Substitutions in a minibinder against antitoxin HicB

A tryptophan on a β-strand was the most distinctive residue of the binding site on the target, antitoxin HicB from Micrococcaceae. The site also took in neighboring strands, their loops and one face of a helix. All structures and effects on binding described here were computational predictions, and none was measured.

Target sequence: MTKKITVTANRWAHGWELIIDEDKATQVRSLAKAQQQVRDYFDTLEPELDHSDLVVHLVYADVEEELRQAREAQAAARKAEEEAAQKVRAVVAQLRSEGVSLADTAALLEVSKSRIQQLQAA

Starting binder, 64 residues in three helices: MEEEIEYRKFIYRLEVFLNKIKKLRENGKEEEAIDELKFFTDYVMERFPEFAEEYFEKIKEFLQ

This is the structural model for those sequences.
Amino acid sequence: MTKKITVTANRWAHGWELIIDEDKATQVRSLAKAQQQVRDYFDTLEPELDHSDLVVHLVYADVEEELRQAREAQAAARKAEEEAAQKVRAVVAQLRSEGVSLADTAALLEVSKSRIQQLQAA
Amino acid sequence: MEEEIEYRKFIYRLEVFLNKIKKLRENGKEEEAIDELKFFTDYVMERFPEFAEEYFEKIKEFLQ
Repeated sequence: MTKKITVTANRWAHGWELIIDEDKATQVRSLAKAQQQVRDYFDTLEPELDHSDLVVHLVYADVEEELRQAREAQAAARKAEEEAAQKVRAVVAQLRSEGVSLADTAALLEVSKSRIQQLQAA
Repeated sequence: MEEEIEYRKFIYRLEVFLNKIKKLRENGKEEEAIDELKFFTDYVMERFPEFAEEYFEKIKEFLQ
């Protein structure tokens, strides 16, 4: 059973305080450890429940909107890259089906011959 | 009172932390337990400096 919780991260001199609610908080040196730390915290508080599926959504309010905008831009860029890769694969397939050699196809696309082979396998 | 609320937060967080240390030591992870103890000590000194003396007394008792 997947459970998502929002945890507010506050910086301090040696790491991060993780605020779960008004009464519940824990701490980590690095936010990379936050997921496991919050699971361990709840394993202690509620040992009768399984928290292995607990998913932590971290919020650092100082940068939340800017980070959201950056993540949206990253997602758009990833989608554009995937769409471009799909179009390149289609061009490779067309050229190869017309009998254009591996070497000539690579030259037209300005990539290595091994890259053309990878694009054909997709 | 506000101090009573802060004390309850300190005690609650300390109890959860001590359980983590206990589990680490029971699993033979003594070096990790020491690292966690050092980190939590820094946290107490930053967040709950007014309870530092009691913290160290409780840690001394826990480690006995």

In the starting model, binder helix 1 lay against the target helix, with V16 on target Y41 and T44, while binder helix 2 covered the strands around target W12 and Q27. Each mutant was compared with the parent sequence, meaning the best design up to that point.

Predicted affinity following F40M turned out essentially unchanged. Binder F40, on helix 2, rested against target Q27, whereas methionine only grazed it. That contact appeared to contribute little by itself, and the parent sequence was kept.

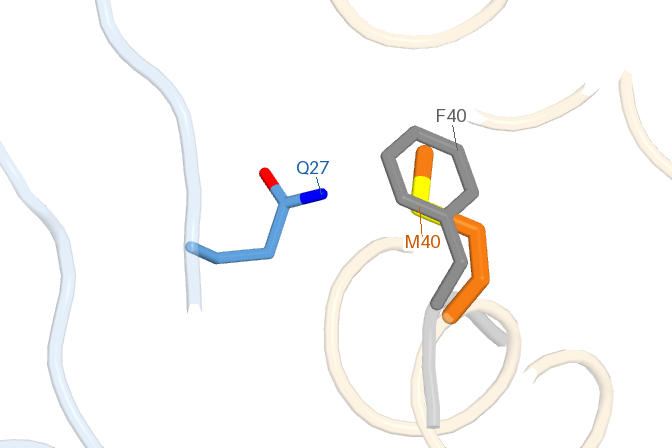
F40M beside target Q27, with the old side chain in gray, the new one in orange and target residues in blue. Dashes in these pictures mark polar contacts in a single prediction; the description keeps to bonds found in a majority of the models.

Mutant E46D gave parity in predicted affinity. The shorter acid on helix 2 still touched target W12, and binder E15 picked up a contact with target L45. The extra reach of glutamate seemed unnecessary, but the substitution offered no advantage and was not adopted.

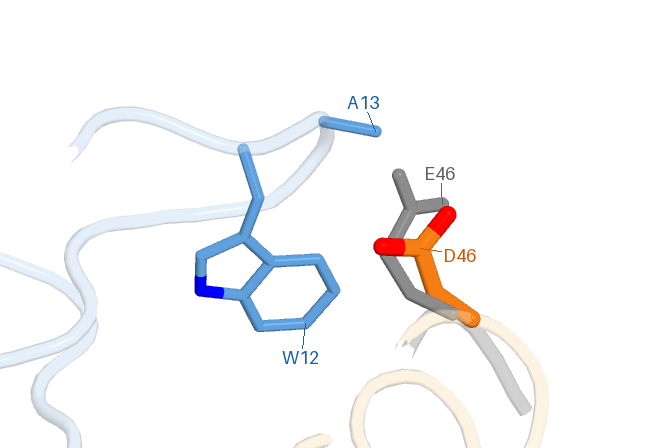
E46D with target W12 and A13.

As for F39N, the binder was predicted to bind worse. Binder F39, on helix 2, had lain among target W12, H14, Q27, V28 and R29, and the mutant could not be placed reliably on the target. A small polar amide was probably a poor replacement for that broad nonpolar ring. F39 stayed.

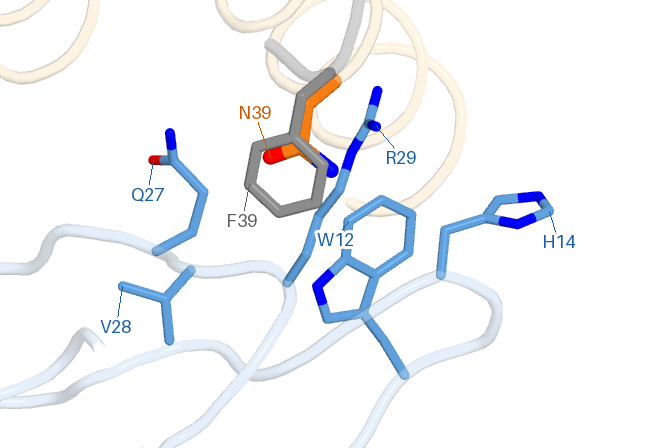
F39N with target W12, H14, Q27, V28 and R29.

K9L, compared with the parent sequence, produced looser predicted binding and was dropped. Binder K9, on helix 1, had only brushed target E22, and the mutant had no dependable bound structure. A positive charge may have suited this acidic loop, though so faint a contact did not explain the loss.

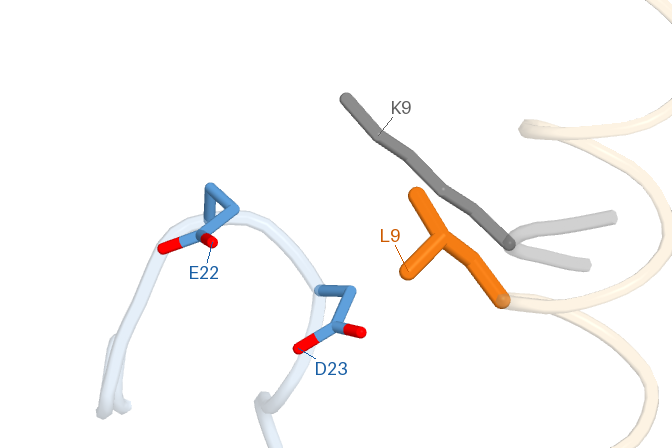
K9L near target E22 and D23.

Computed affinity following E15K, E30L and F62A together turned out higher. Binder E15, on helix 1, had no lasting contact, while lysine reached target L45, presumably through its long hydrocarbon stem. Positions 30 on helix 2 and 62 on helix 3 made no consistent target contact before or after. The gain could not be assigned to one substitution, and all three entered the parent sequence.

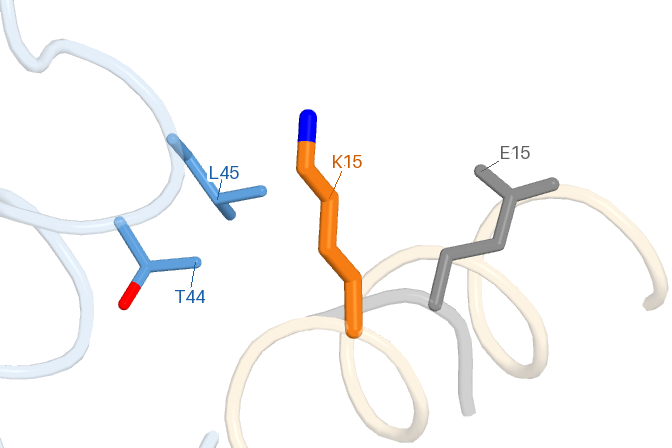
E15K with target T44 and L45.

Mutant D42L left predicted affinity about level and was not kept. Aspartate and leucine at this helix 2 position both lay against target W12 and H14, so a more hydrophobic partner for those rings brought no evident benefit.

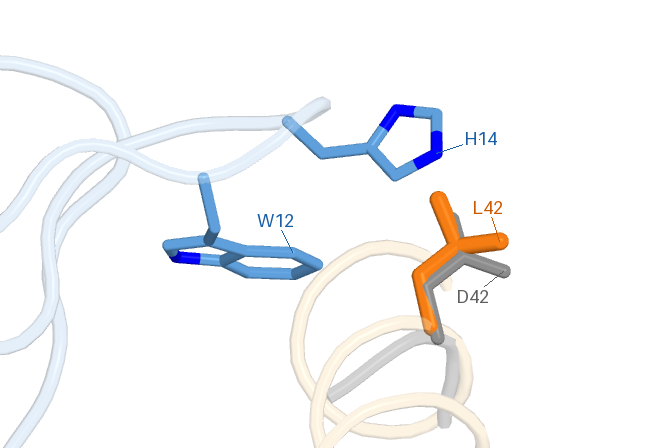
D42L with target W12 and H14.

With Y12K, the binder was predicted to bind better. Binder Y12, on helix 1, had scarcely reached target L45, whereas lysine settled against it. The flexible chain may have fitted more easily than the ring, while bringing positive charge toward the target's acidic loop. Y12K was carried forward.

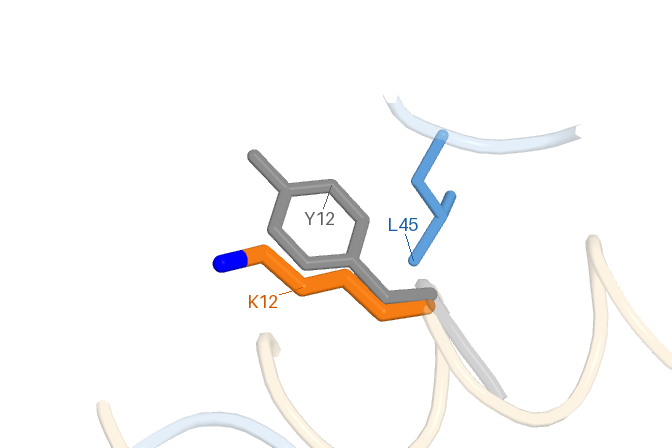
Y12K beside target L45.

M45K produced modelled binding comparable to that of the parent sequence, which was retained. Neither side chain at this helix 2 position engaged the target consistently, in keeping with the neutral result.

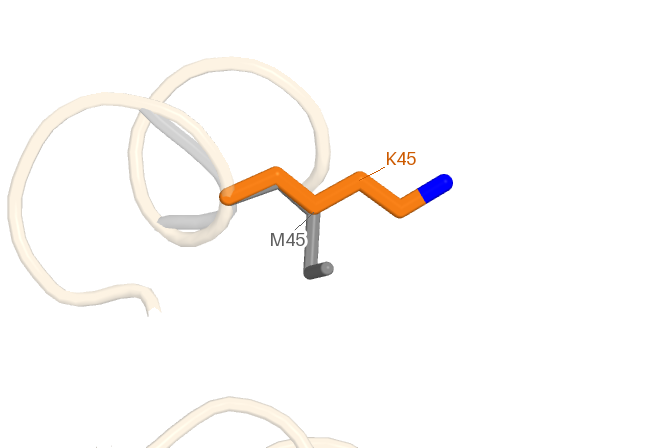
M45K, with no target residue near enough to draw.

Predicted affinity following F39L turned out far lower. Leucine kept the contacts with target W12, Q27, V28 and R29 but lost H14. Binder R47 also lost its salt bridge to target E17, while binder K20 gained one to target D40. Hydrophobicity alone was apparently insufficient here, and together with F39N this suggested a need for the size and flat shape of the ring. The mutant was discarded.

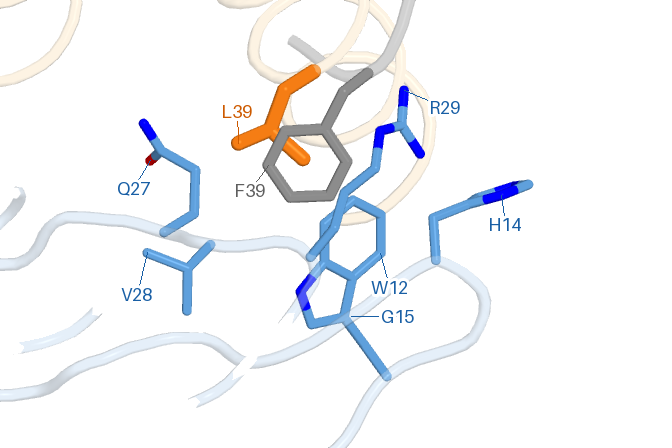
F39L with target W12, H14, Q27, V28 and R29.

Mutant R13Y gave a large loss in predicted affinity and was rejected. Binder R13, on helix 1, had formed a salt bridge with target E17 and touched A25. Tyrosine instead lay on target T26 and Q27, hydrogen bonding to the backbone and side chain of Q27. Binder K9 gained a contact with target D23, and binder K12 formed a salt bridge with D23 but came near the like charge of target K24. The bulky ring may have pushed helix 1 into a less favorable position.

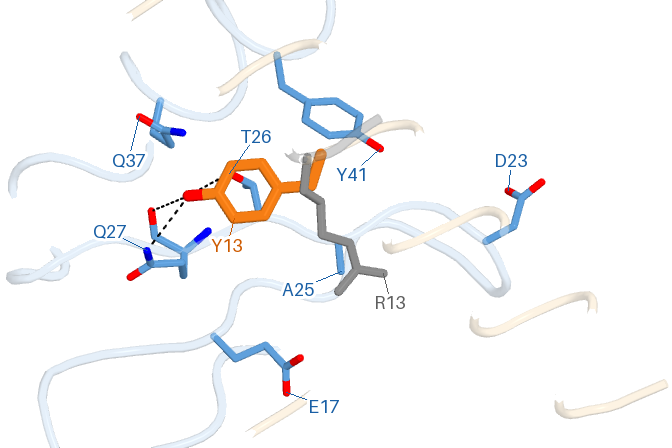
R13Y among target residues including E17, A25, T26 and Q27.

As for E46A, the binder was expected to bind about as well as before. Even alanine touched target W12, suggesting that position 46 needed neither length nor charge. The parent sequence stood.

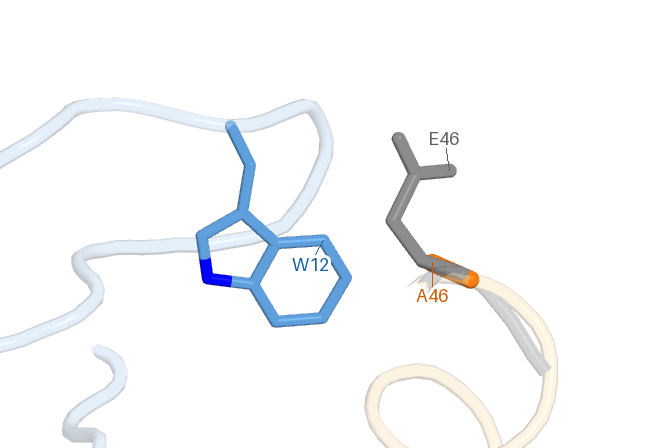
E46A beside target W12.

E36I, F40L and Y43F together produced far looser predicted binding than the parent sequence, and no reliable bound arrangement emerged. Of these helix 2 residues, E36 had made no regular contact, F40 had touched target Q27, and Y43 had lain against target W12, E17 and Q27 with a hydrogen bond to E17. Removal of the tyrosine hydroxyl was a plausible cause, but no mutant isolated it. None of the three was kept.

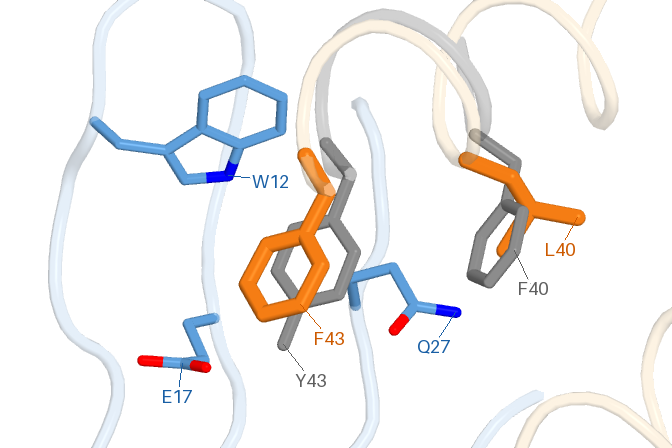
Y43F and F40L, laid onto the parent's pose, with target W12, E17 and Q27.

Predicted affinity following D42L, now in the parent sequence carrying Y12K, again turned out about the same. Leucine preserved the contacts with target W12 and H14, as it had earlier, and D42 remained.

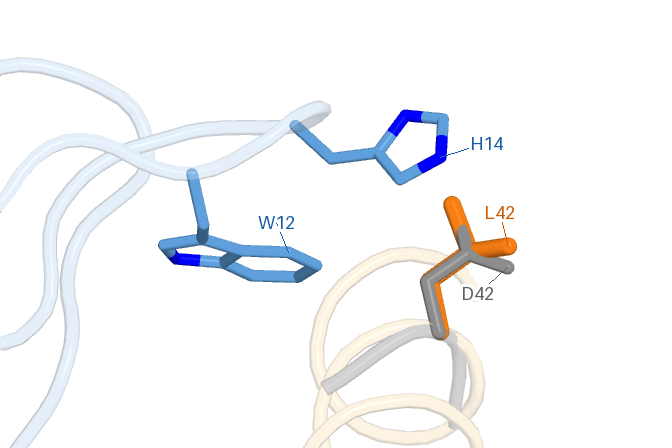
D42L in the Y12K background, with target W12 and H14.

Mutant I59V came out at parity in computed affinity and was set aside. It trimmed a nonpolar side chain on helix 3, where neither residue held a contact with the target.

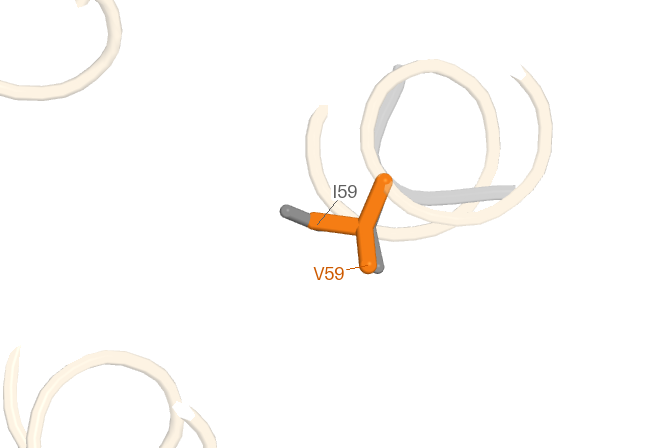
I59V, with no target residue within drawing range.

With R13A, the binder ended up binding better in the prediction. Alanine gave up the salt bridge to target E17 and only skimmed A25 and Q27. Earlier in helix 1, binder I5 gained contacts with target E22 and D23, and binder R8 formed a salt bridge with D23. Farther along, binder K15 lost a contact with target T44, and binder K20 lost its hydrogen bond to target Q37. A small side chain may have let the start of the helix settle toward the acidic loop. Since alanine and tyrosine both removed the E17 salt bridge, the R13Y loss more likely reflected the fit of the ring. R13A joined the parent sequence.

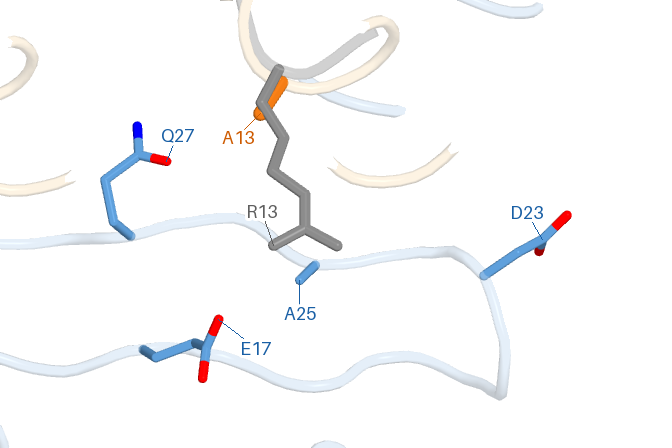
R13A with target E17, D23, A25 and Q27.

E6M, I21V and F39L, set against the parent sequence, produced looser predicted binding and were not adopted. Positions 6 and 21 on helix 1 had no persistent target contact in either form, while L39 again missed target H14. Binder D35 exchanged its backbone hydrogen bond with target R29 for a salt bridge, and binder K20 regained its bond to target Q37. F39L was the likeliest cause, given its effect alone.

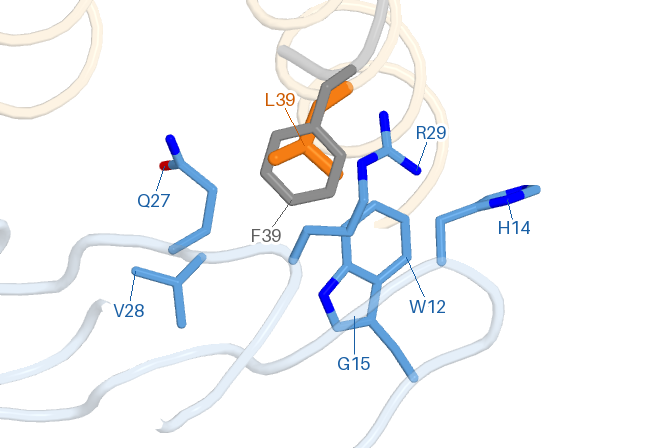
F39L in the mutant also carrying E6M and I21V, with target W12, H14, Q27, V28 and R29.

Predicted affinity following K15E, F39L and D42L turned out lower. Binder E15 still touched target L45, and L42 still touched target W12 and H14. This time L39 reached target H14 but missed V28. Binder K12 and D35 lost their backbone hydrogen bonds with target D23 and R29, respectively, although binder K20 recovered its bond to target Q37. Leucine again seemed unable to span the whole patch, and reversing the charge at position 15 may also have contributed. The parent sequence was kept.

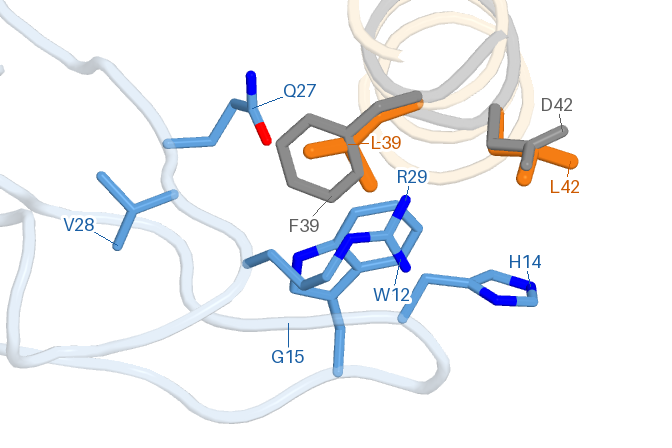
F39L and D42L with target W12, H14, Q27, V28 and R29.

The best design overall carried Y12K, R13A, E15K, E30L and F62A. It was predicted to bind far better than the starting binder, and its interface was modelled with confidence.

Final sequence: MEEEIEYRKFIKALKVFLNKIKKLRENGKLEEAIDELKFFTDYVMERFPEFAEEYFEKIKEALQ

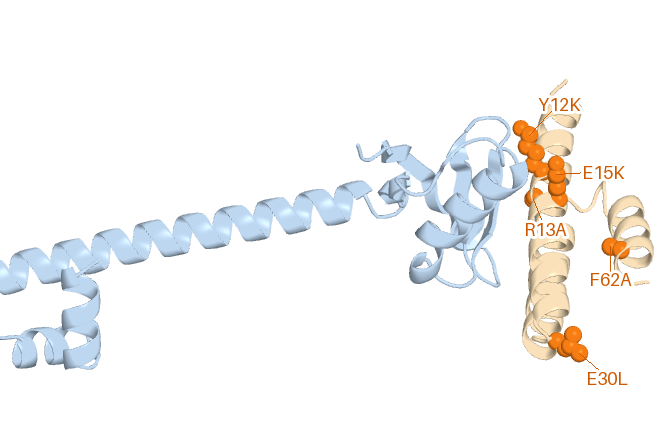
The final complex, with the target in pale blue, the binder in pale orange and the side chains that differ from the start as orange spheres.

The predictions favored a binder with aromatic side chains on helix 2 facing the target's strands. The clearest preference was for phenylalanine at position 39, spanning target W12, H14 and Q27 through R29. Binder Y43, hydrogen bonded to target E17, also looked worth keeping, though it was changed only in combination. Binder R47 and D35 added polar contacts with target E17 and R29, respectively, but were never varied. Positions 40, 42, 45, 46 and 59 tolerated the single substitutions tried, without gain.

On helix 1, the predictions favored a small residue at position 13 and lysines at 9 and 12, which joined R8 in facing target D23. Binder K12 also lay against target Y41 and L45. The rest of the contact with the target helix came from binder K15, introduced as part of a favorable combination, and the unvaried V16 and N19. The substitutions to avoid, on these predictions, were leucine or asparagine at 39, tyrosine at 13, leucine at 9, and E36I, F40L and Y43F together.